Client: The target is a DinB-like domain-containing protein from unclassified Deltaproteobacteria, possibly a single domain of it: MLPNIQKQYDDLKLKLEALLQRLDSLTTERLYYKAGPDKWSIVEAVEHLVIAETGLIEELSKNIPISTLDPAAKTPDKHRIVIKVMERDIEVDVPHESLEPHGRTALEDLLAQWDDIRAMLPGLLAQIAPDKIEDPVFQHPFGGPLDIADTLQFFEVHFDNHMRHIDRILAQPEK

The starting minibinder is: QSEFEKFLRQILDELDKYVRRKRGSPSSEFTKEEFLEAAQEFLLFDPDDAQKFYESFEVYRAKHGGDDSSSVR

The two are predicted to dock like this:
Amino acid sequence: MLPNIQKQYDDLKLKLEALLQRLDSLTTERLYYKAGPDKWSIVEAVEHLVIAETGLIEELSKNIPISTLDPAAKTPDKHRIVIKVMERDIEVDVPHESLEPHGRTALEDLLAQWDDIRAMLPGLLAQIAPDKIEDPVFQHPFGGPLDIADTLQFFEVHFDNHMRHIDRILAQPEK
Amino acid sequence: QSEFEKFLRQILDELDKYVRRKRGSPSSEFTKEEFLEAAQEFLLFDPDDAQKFYESFEVYRAKHGGDDSSSVR
């Protein structure tokens, strides 16, 4: 794994470990509580992250070691805007209905799924040749085709955005 | 694209709320200068990123002929 990519992977790993500790400290009632029918529970926020990262692994599997995406379609300015917005406390609707949580999967099953998909990531990242590091490997719905560094940057920022989302849920009373 | 344009609209709505609150005026188009200031103050964009964001908004506006409920000049 290339050194810069190794650091990004290590940071994602540490963030998930920290989230697991937070979830373990919460009651079942708190984890599944919804403030309204159009508001996510903590478990639904976790489900969204699992769905998004499943999509990440699927796209990387298609485009590593050989990209199927058009490098001329890369839109670095859109990616930069997406990153800056995601770093703020602005709630943005998911781009596709397929990224919406359905709210029917138990936390334990979501965490098992997440462990499985995260275990695939090091093997995929190790297959990226240094001379292909700028080839697009992920089609972002807002930011366009992304190389691996921009892809991992987005998923880190997206993760942190949803950690702040969980913080907002926890800051509100259940009633 | 449609998804990026939906994203821009959501961000423009938040910028519109910020500028209205700061101006104390409920209606009027924003100047370019007001847009850039809001992007830097509210979104914490540096000046170059604020300019690129403004350019993305202008492309969006040109495609939609000003149908957006928010406007920038």

Where do they meet?

Consultant: All the structures and binding outcomes here are computed by a model, and none is measured. The target offers a helical stretch with hydrophobic I81, V82 and V85 among charged D77, K78, R80, K84 and R88. Its loops add I90 through D93, P95, H96, P141 and F142. The binder's first helix mainly meets those loops, its third lies against the helical stretch, and the loop after its second reaches K84 and R88.

Client: What happens with the binder mutations E3M and K52I?

Consultant: E3, in the first helix, touches target H96, P141 and F142. K52, in the third, forms a salt bridge with target D77 but lies against positive R80. Predicted binding is about the same, so the starting design remains the parent sequence, the one to build on and compare against. M3 adds P95, while I52 touches only D77. Gains and losses may cancel.

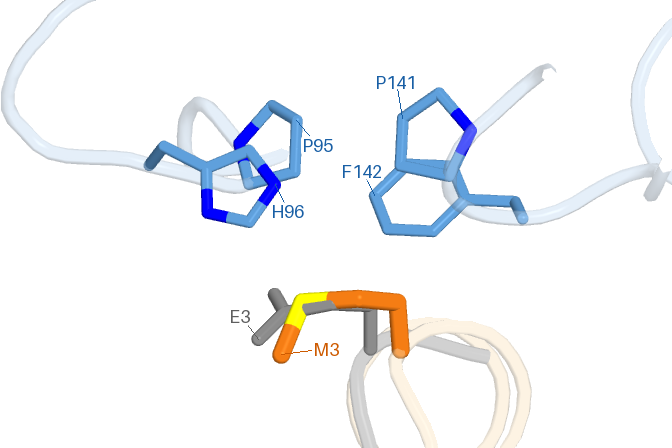
E3M is shown with the old side chain gray, the new one orange, and target P95, H96, P141 and F142 blue. In every panel, a dashed line is a polar contact in that particular model; the text goes by what most predictions agree on, which may be fewer bonds.

Client: And F42N with D49N?

Consultant: Second-helix F42 rests on target I90, and third-helix D49 forms salt bridges with target R80 and K84. This mutant is a poorer predicted binder. It has no reliable modelled placement, and losing either the ring or the charge could be responsible.

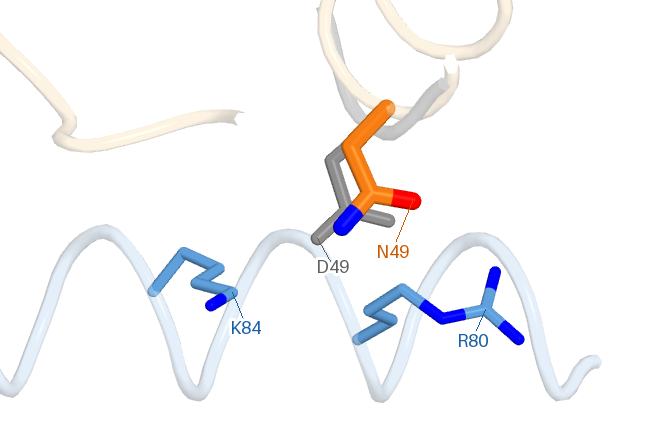
D49N is laid onto the earlier design's pose beside target R80 and K84.

Client: What about L44E and F53L?

Consultant: Loop residue L44 lies against target R88, and third-helix F53 against target I81. The result is a better predicted binder, which becomes the parent sequence. E44 forms a salt bridge with R88, L53 keeps I81, and binder D49 settles against target K84. Pairing an acid with arginine is the likely gain, though neither mutation is tested alone.

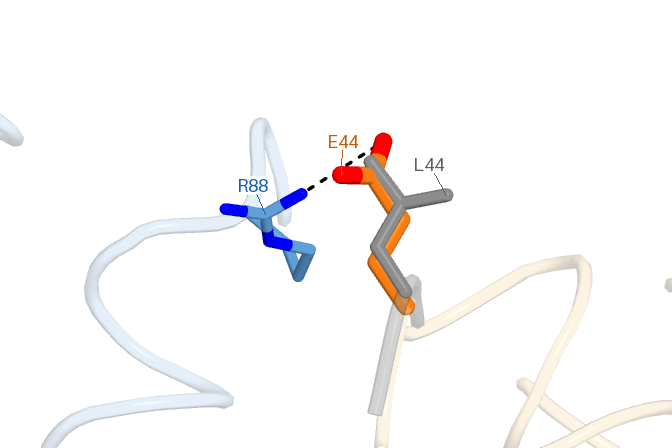
L44E is shown with target R88.

Client: What do F7Y and F45W do?

Consultant: First-helix F7 sits among target V82, V85, V92 and F142, while loop residue F45 touches target I81, K84 and V85. The mutant is a far poorer predicted binder, with no trustworthy placement. A hydroxyl may be unwelcome in that hydrophobic patch, or tryptophan may be too bulky.

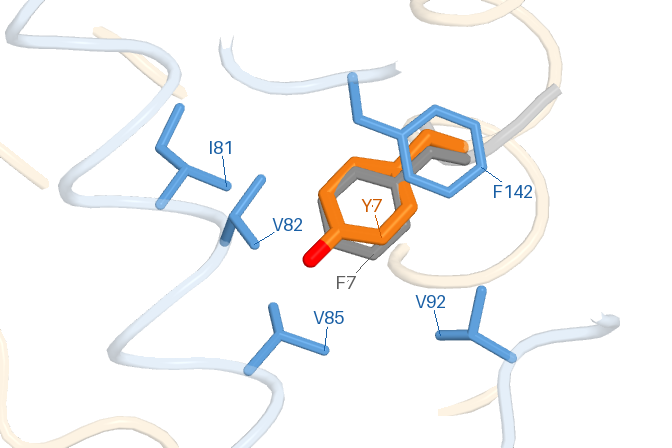
F7Y is shown with target I81, V82, V85, V92 and F142.

Client: How does D49N fare by itself?

Consultant: D49 pairs with target R80 and K84. Replacing it gives a poorer predicted binder. The mutant cannot be placed with confidence, but asparagine is nearly the same size as aspartate, which suggests that the negative charge matters.

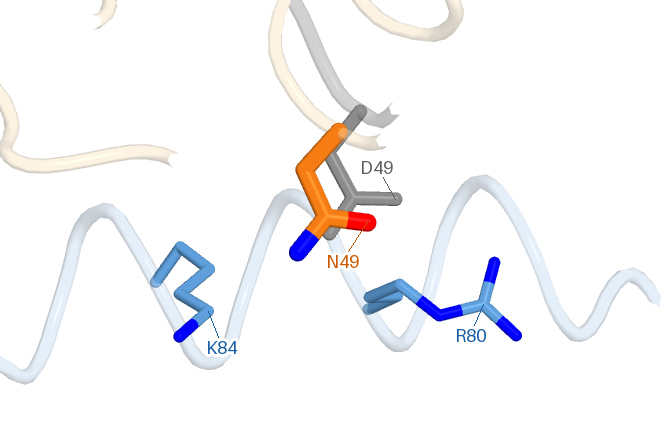
D49N appears beside target R80 and K84.

Client: Suppose E3M comes with E14K?

Consultant: E3 touches target P141 and F142, and E14, further along the first helix, only grazes target I90. Together the mutations make a better predicted binder and the new parent sequence. M3 lies against P95, H96 and F142. K14 rests on I90 and hydrogen bonds to the backbone of target E91. Methionine plausibly suits those rings, and lysine may be more welcome than an acid near E91.

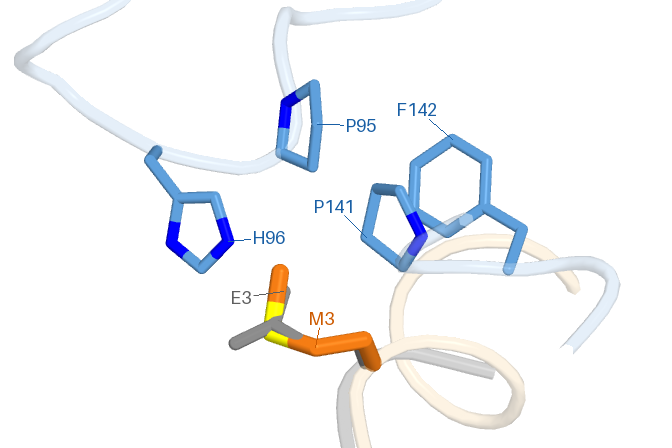
E3M is shown among target P95, H96, P141 and F142.

Client: And S56F?

Consultant: S56, in the third helix, scarcely reaches target I81. This mutant is a better predicted binder and takes over as the parent sequence. F56 spreads across target D77, K78 and I81, and binder K52 now meets I81 too. The ring probably covers nonpolar surface that serine leaves exposed.

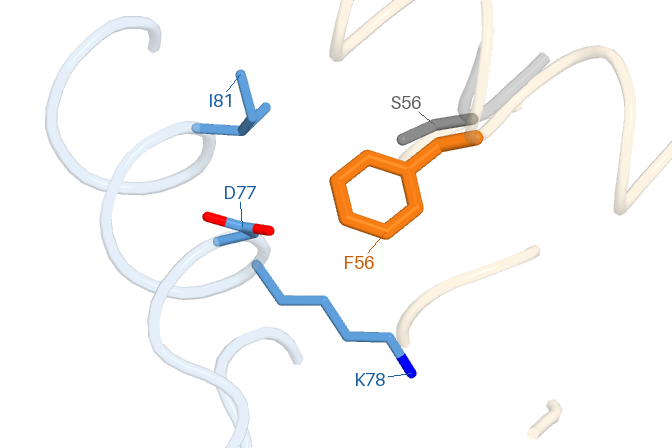
S56F is shown with target D77, K78 and I81.

Client: What about F35V and G65A?

Consultant: Neither second-helix F35 nor loop residue G65 has a lasting contact with the target. Predicted binding is essentially unchanged, and the parent sequence stays. The new residues also lie off the interface, which may be why.

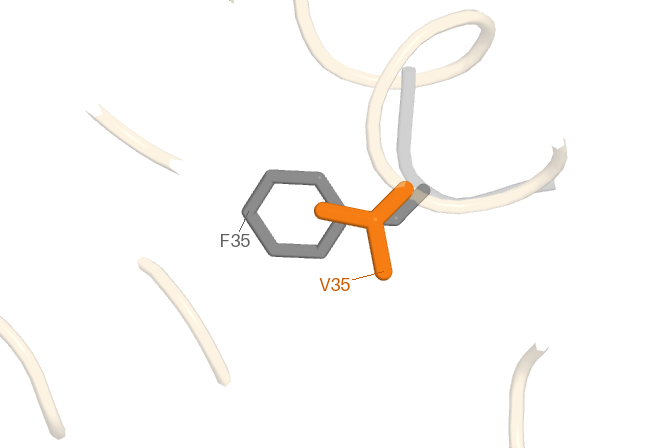
F35V is shown with no target residue close enough to draw.

Client: How do F7L and L43S fare?

Consultant: F7 contacts target V82, V85, V92 and F142, while second-helix L43 brushes target R88 and I90. A poorer predicted binder results. S43 remains marginal, but L7 loses V82 and V85, so the likelier cause is that leucine underfills the patch.

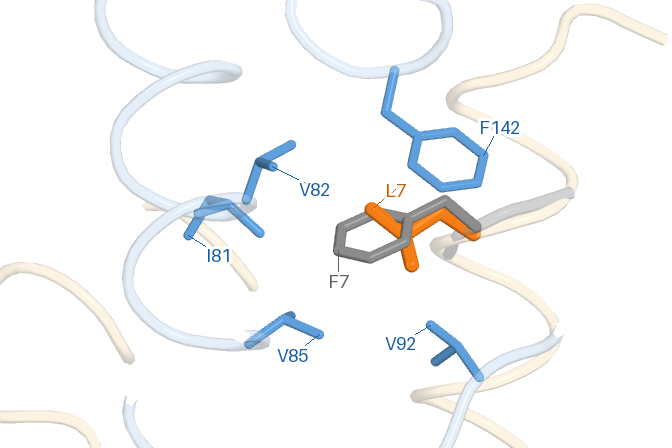
F7L appears with target I81, V82, V85, V92 and F142.

Client: And L43Y with E44I?

Consultant: L43 lightly touches target R88 and I90, and E44 holds the salt bridge to R88. This is a poorer predicted binder. Y43 lies against target V85, R88 and I90, and I44 still touches R88, but the added contact apparently cannot make up for the lost charge pair.

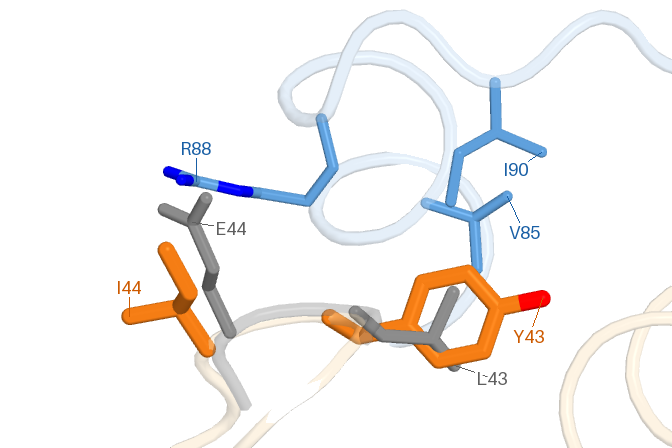
L43Y and E44I are shown with target V85, R88 and I90.

Client: What does D46S do?

Consultant: Loop residue D46 just skims target K84. The mutant is neither a better nor a poorer predicted binder, so it is not kept. S46 makes no consistent contact, suggesting a peripheral position. Binder D49 also loses its salt bridge to K84, at no evident cost.

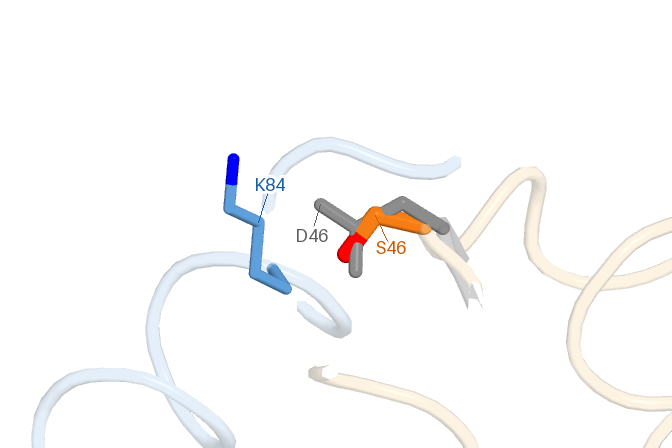
D46S is shown beside target K84.

Client: And F4E?

Consultant: F4, in the first helix, rests against target K78 and F142. Glutamate there makes a poorer predicted binder. E4 forms a salt bridge with K78 and still touches F142, but binder F7 loses target V92. The new charge pair seems worth less than the ring's hydrophobic packing.

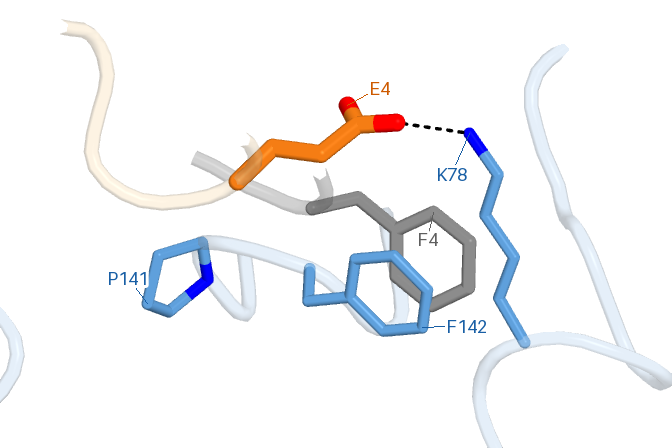
F4E is shown with target K78, P141 and F142.

Client: What happens with Q10H and L53I?

Consultant: First-helix Q10 hydrogen bonds to the backbone of target D93, and L53 touches target I81. The pair yields a much poorer predicted binder. H10 bonds to the backbone of target E91 instead, and binder K14 loses its own bond there. I53 keeps I81. The rearranged hydrogen bonds may be responsible, though isoleucine also suits a helix less well than leucine.

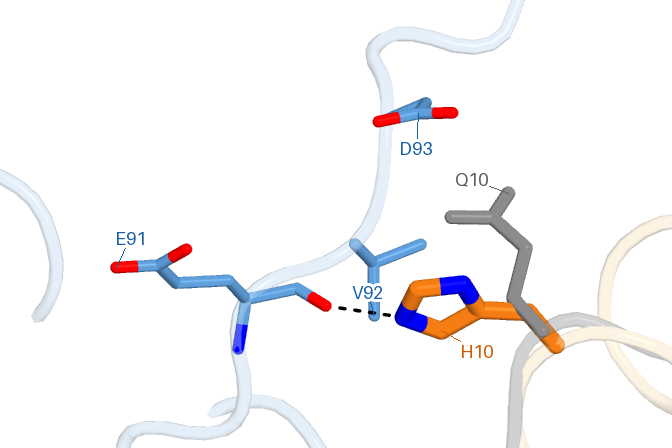
Q10H is shown with target E91, V92 and D93.

Client: How about F4Y and F45Y?

Consultant: F4 meets target K78 and F142, and F45 meets target K84 and V85. This mutant is a far poorer predicted binder. Y4 keeps both partners, while Y45 trades V85 for target I81, hydrogen bonding to its backbone. The contacts do not explain so large a drop, though partly burying hydroxyls may be costly.

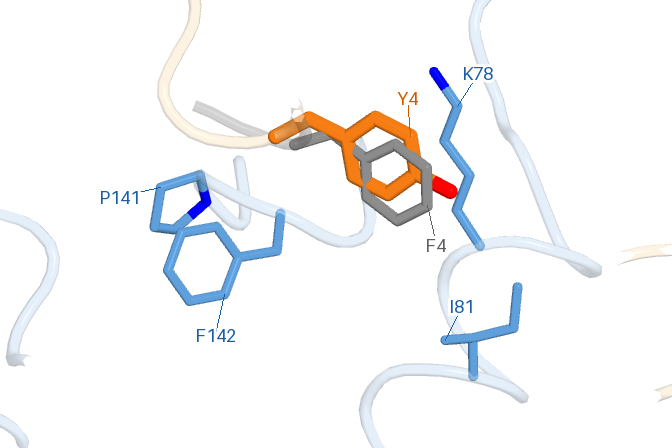
F4Y appears with target K78, I81, P141 and F142.

Client: And F4M with Q10M?

Consultant: F4 lies against target K78 and F142, and Q10 bonds to the target's backbone at D93. The outcome is a poorer predicted binder. M4 loses K78, and M10 touches target V92 and D93 without the hydrogen bond. Either loss could matter.

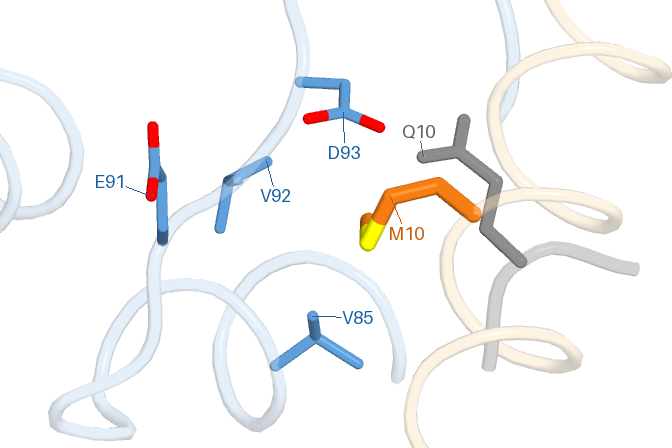
Q10M is shown with target V85, E91, V92 and D93.

Client: What do F45I and F56L do?

Consultant: F45 touches target K84 and V85, and F56 spans target D77, K78 and I81. Replacing both gives a much poorer predicted binder. I45 retains only K84 and L56 only K78, so the smaller side chains probably leave the target's hydrophobic helix face less covered.

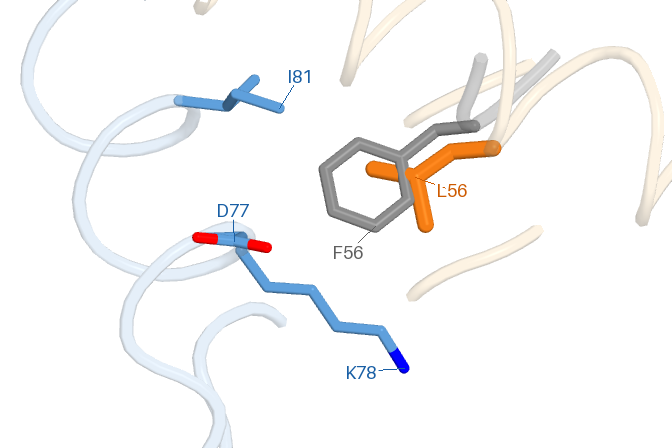
F56L is shown with target D77, K78 and I81.

Client: What about F4W and F7P?

Consultant: F4 contacts target K78 and F142, and F7 sits in the patch of target V82, V85, V92 and F142. The mutant is a far poorer predicted binder. W4 meets target P141 and F142, while P7 touches only target P95. Proline likely both vacates the patch and distorts the first helix, though tryptophan may contribute.

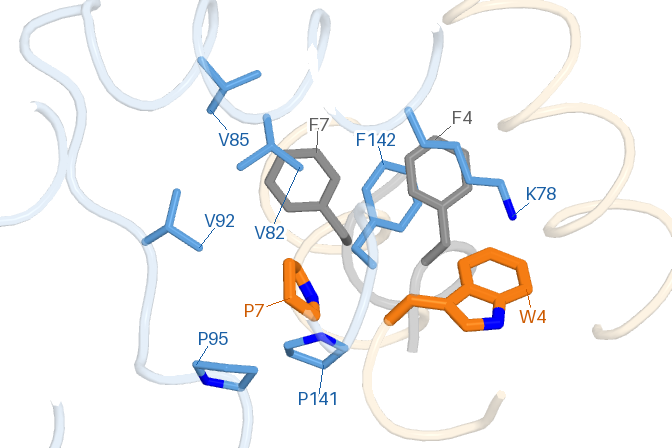
F7P and F4W are shown with target K78, V82, V85, V92, P95, P141 and F142.

Client: And Q1M, S27Q and K52I?

Consultant: Loop residues Q1 and S27 make no stable target contact. K52 touches target I81 and forms a salt bridge with target D77. This is a better predicted binder and becomes the parent sequence. M1 and Q27 stay off the interface, and I52 touches D77 and I81 without the bridge. Isoleucine may suit I81 now that binder F56 is alongside, since it misses I81 in the earlier, neutral pairing with E3M. Still, no single mutation can take the credit.

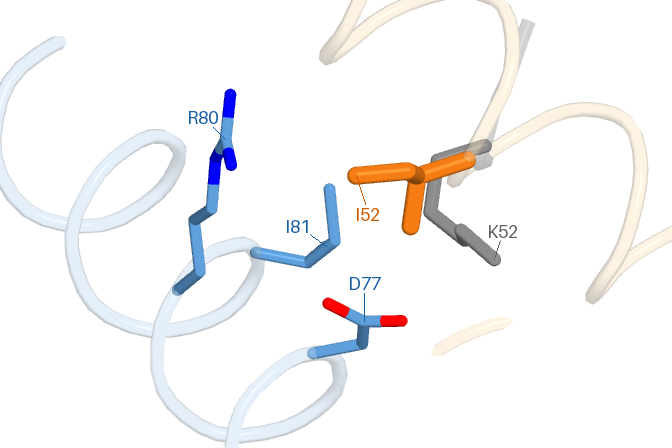
K52I is shown with target D77, R80 and I81.

Client: Which design is best overall?

Consultant: That latest parent sequence, a far better predicted binder than the start, with a confidently modelled interface. It carries Q1M, E3M, E14K, S27Q, L44E, K52I, F53L and S56F: MSMFEKFLRQILDKLDKYVRRKRGSPQSEFTKEEFLEAAQEFLEFDPDDAQILYEFFEVYRAKHGGDDSSSVR

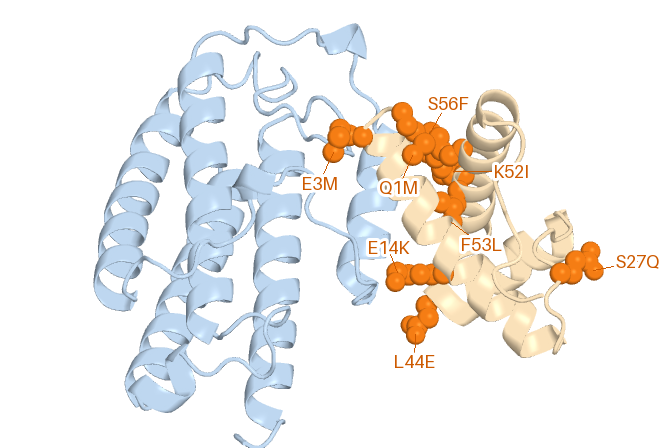
The final complex shows the target in pale blue and the binder in pale orange, with side chains that differ from the start as orange spheres.

Client: What does this target want from a binder?

Consultant: The predictions favor phenylalanines over its hydrophobic surface: binder F7 on target V82, V85, V92 and F142, F4 on target K78 and F142, F45 beside target K84, and F56 across target I81. Binder I52 and L53 also cover I81, and M3 lies near target P95, though these three arrive only in combined mutations.

Around that core, they favor acids at binder 44 and 49, facing target R88, R80 and K84, and hydrogen bond donors, Q10 and K14, reaching the target's backbone at D93 and E91.

They disfavor neutralizing those acids or trading F4 for a charge. Every mutant that replaces Q10 or one of those four phenylalanines is a poorer predicted binder, even with another aromatic ring, although most change two positions at once.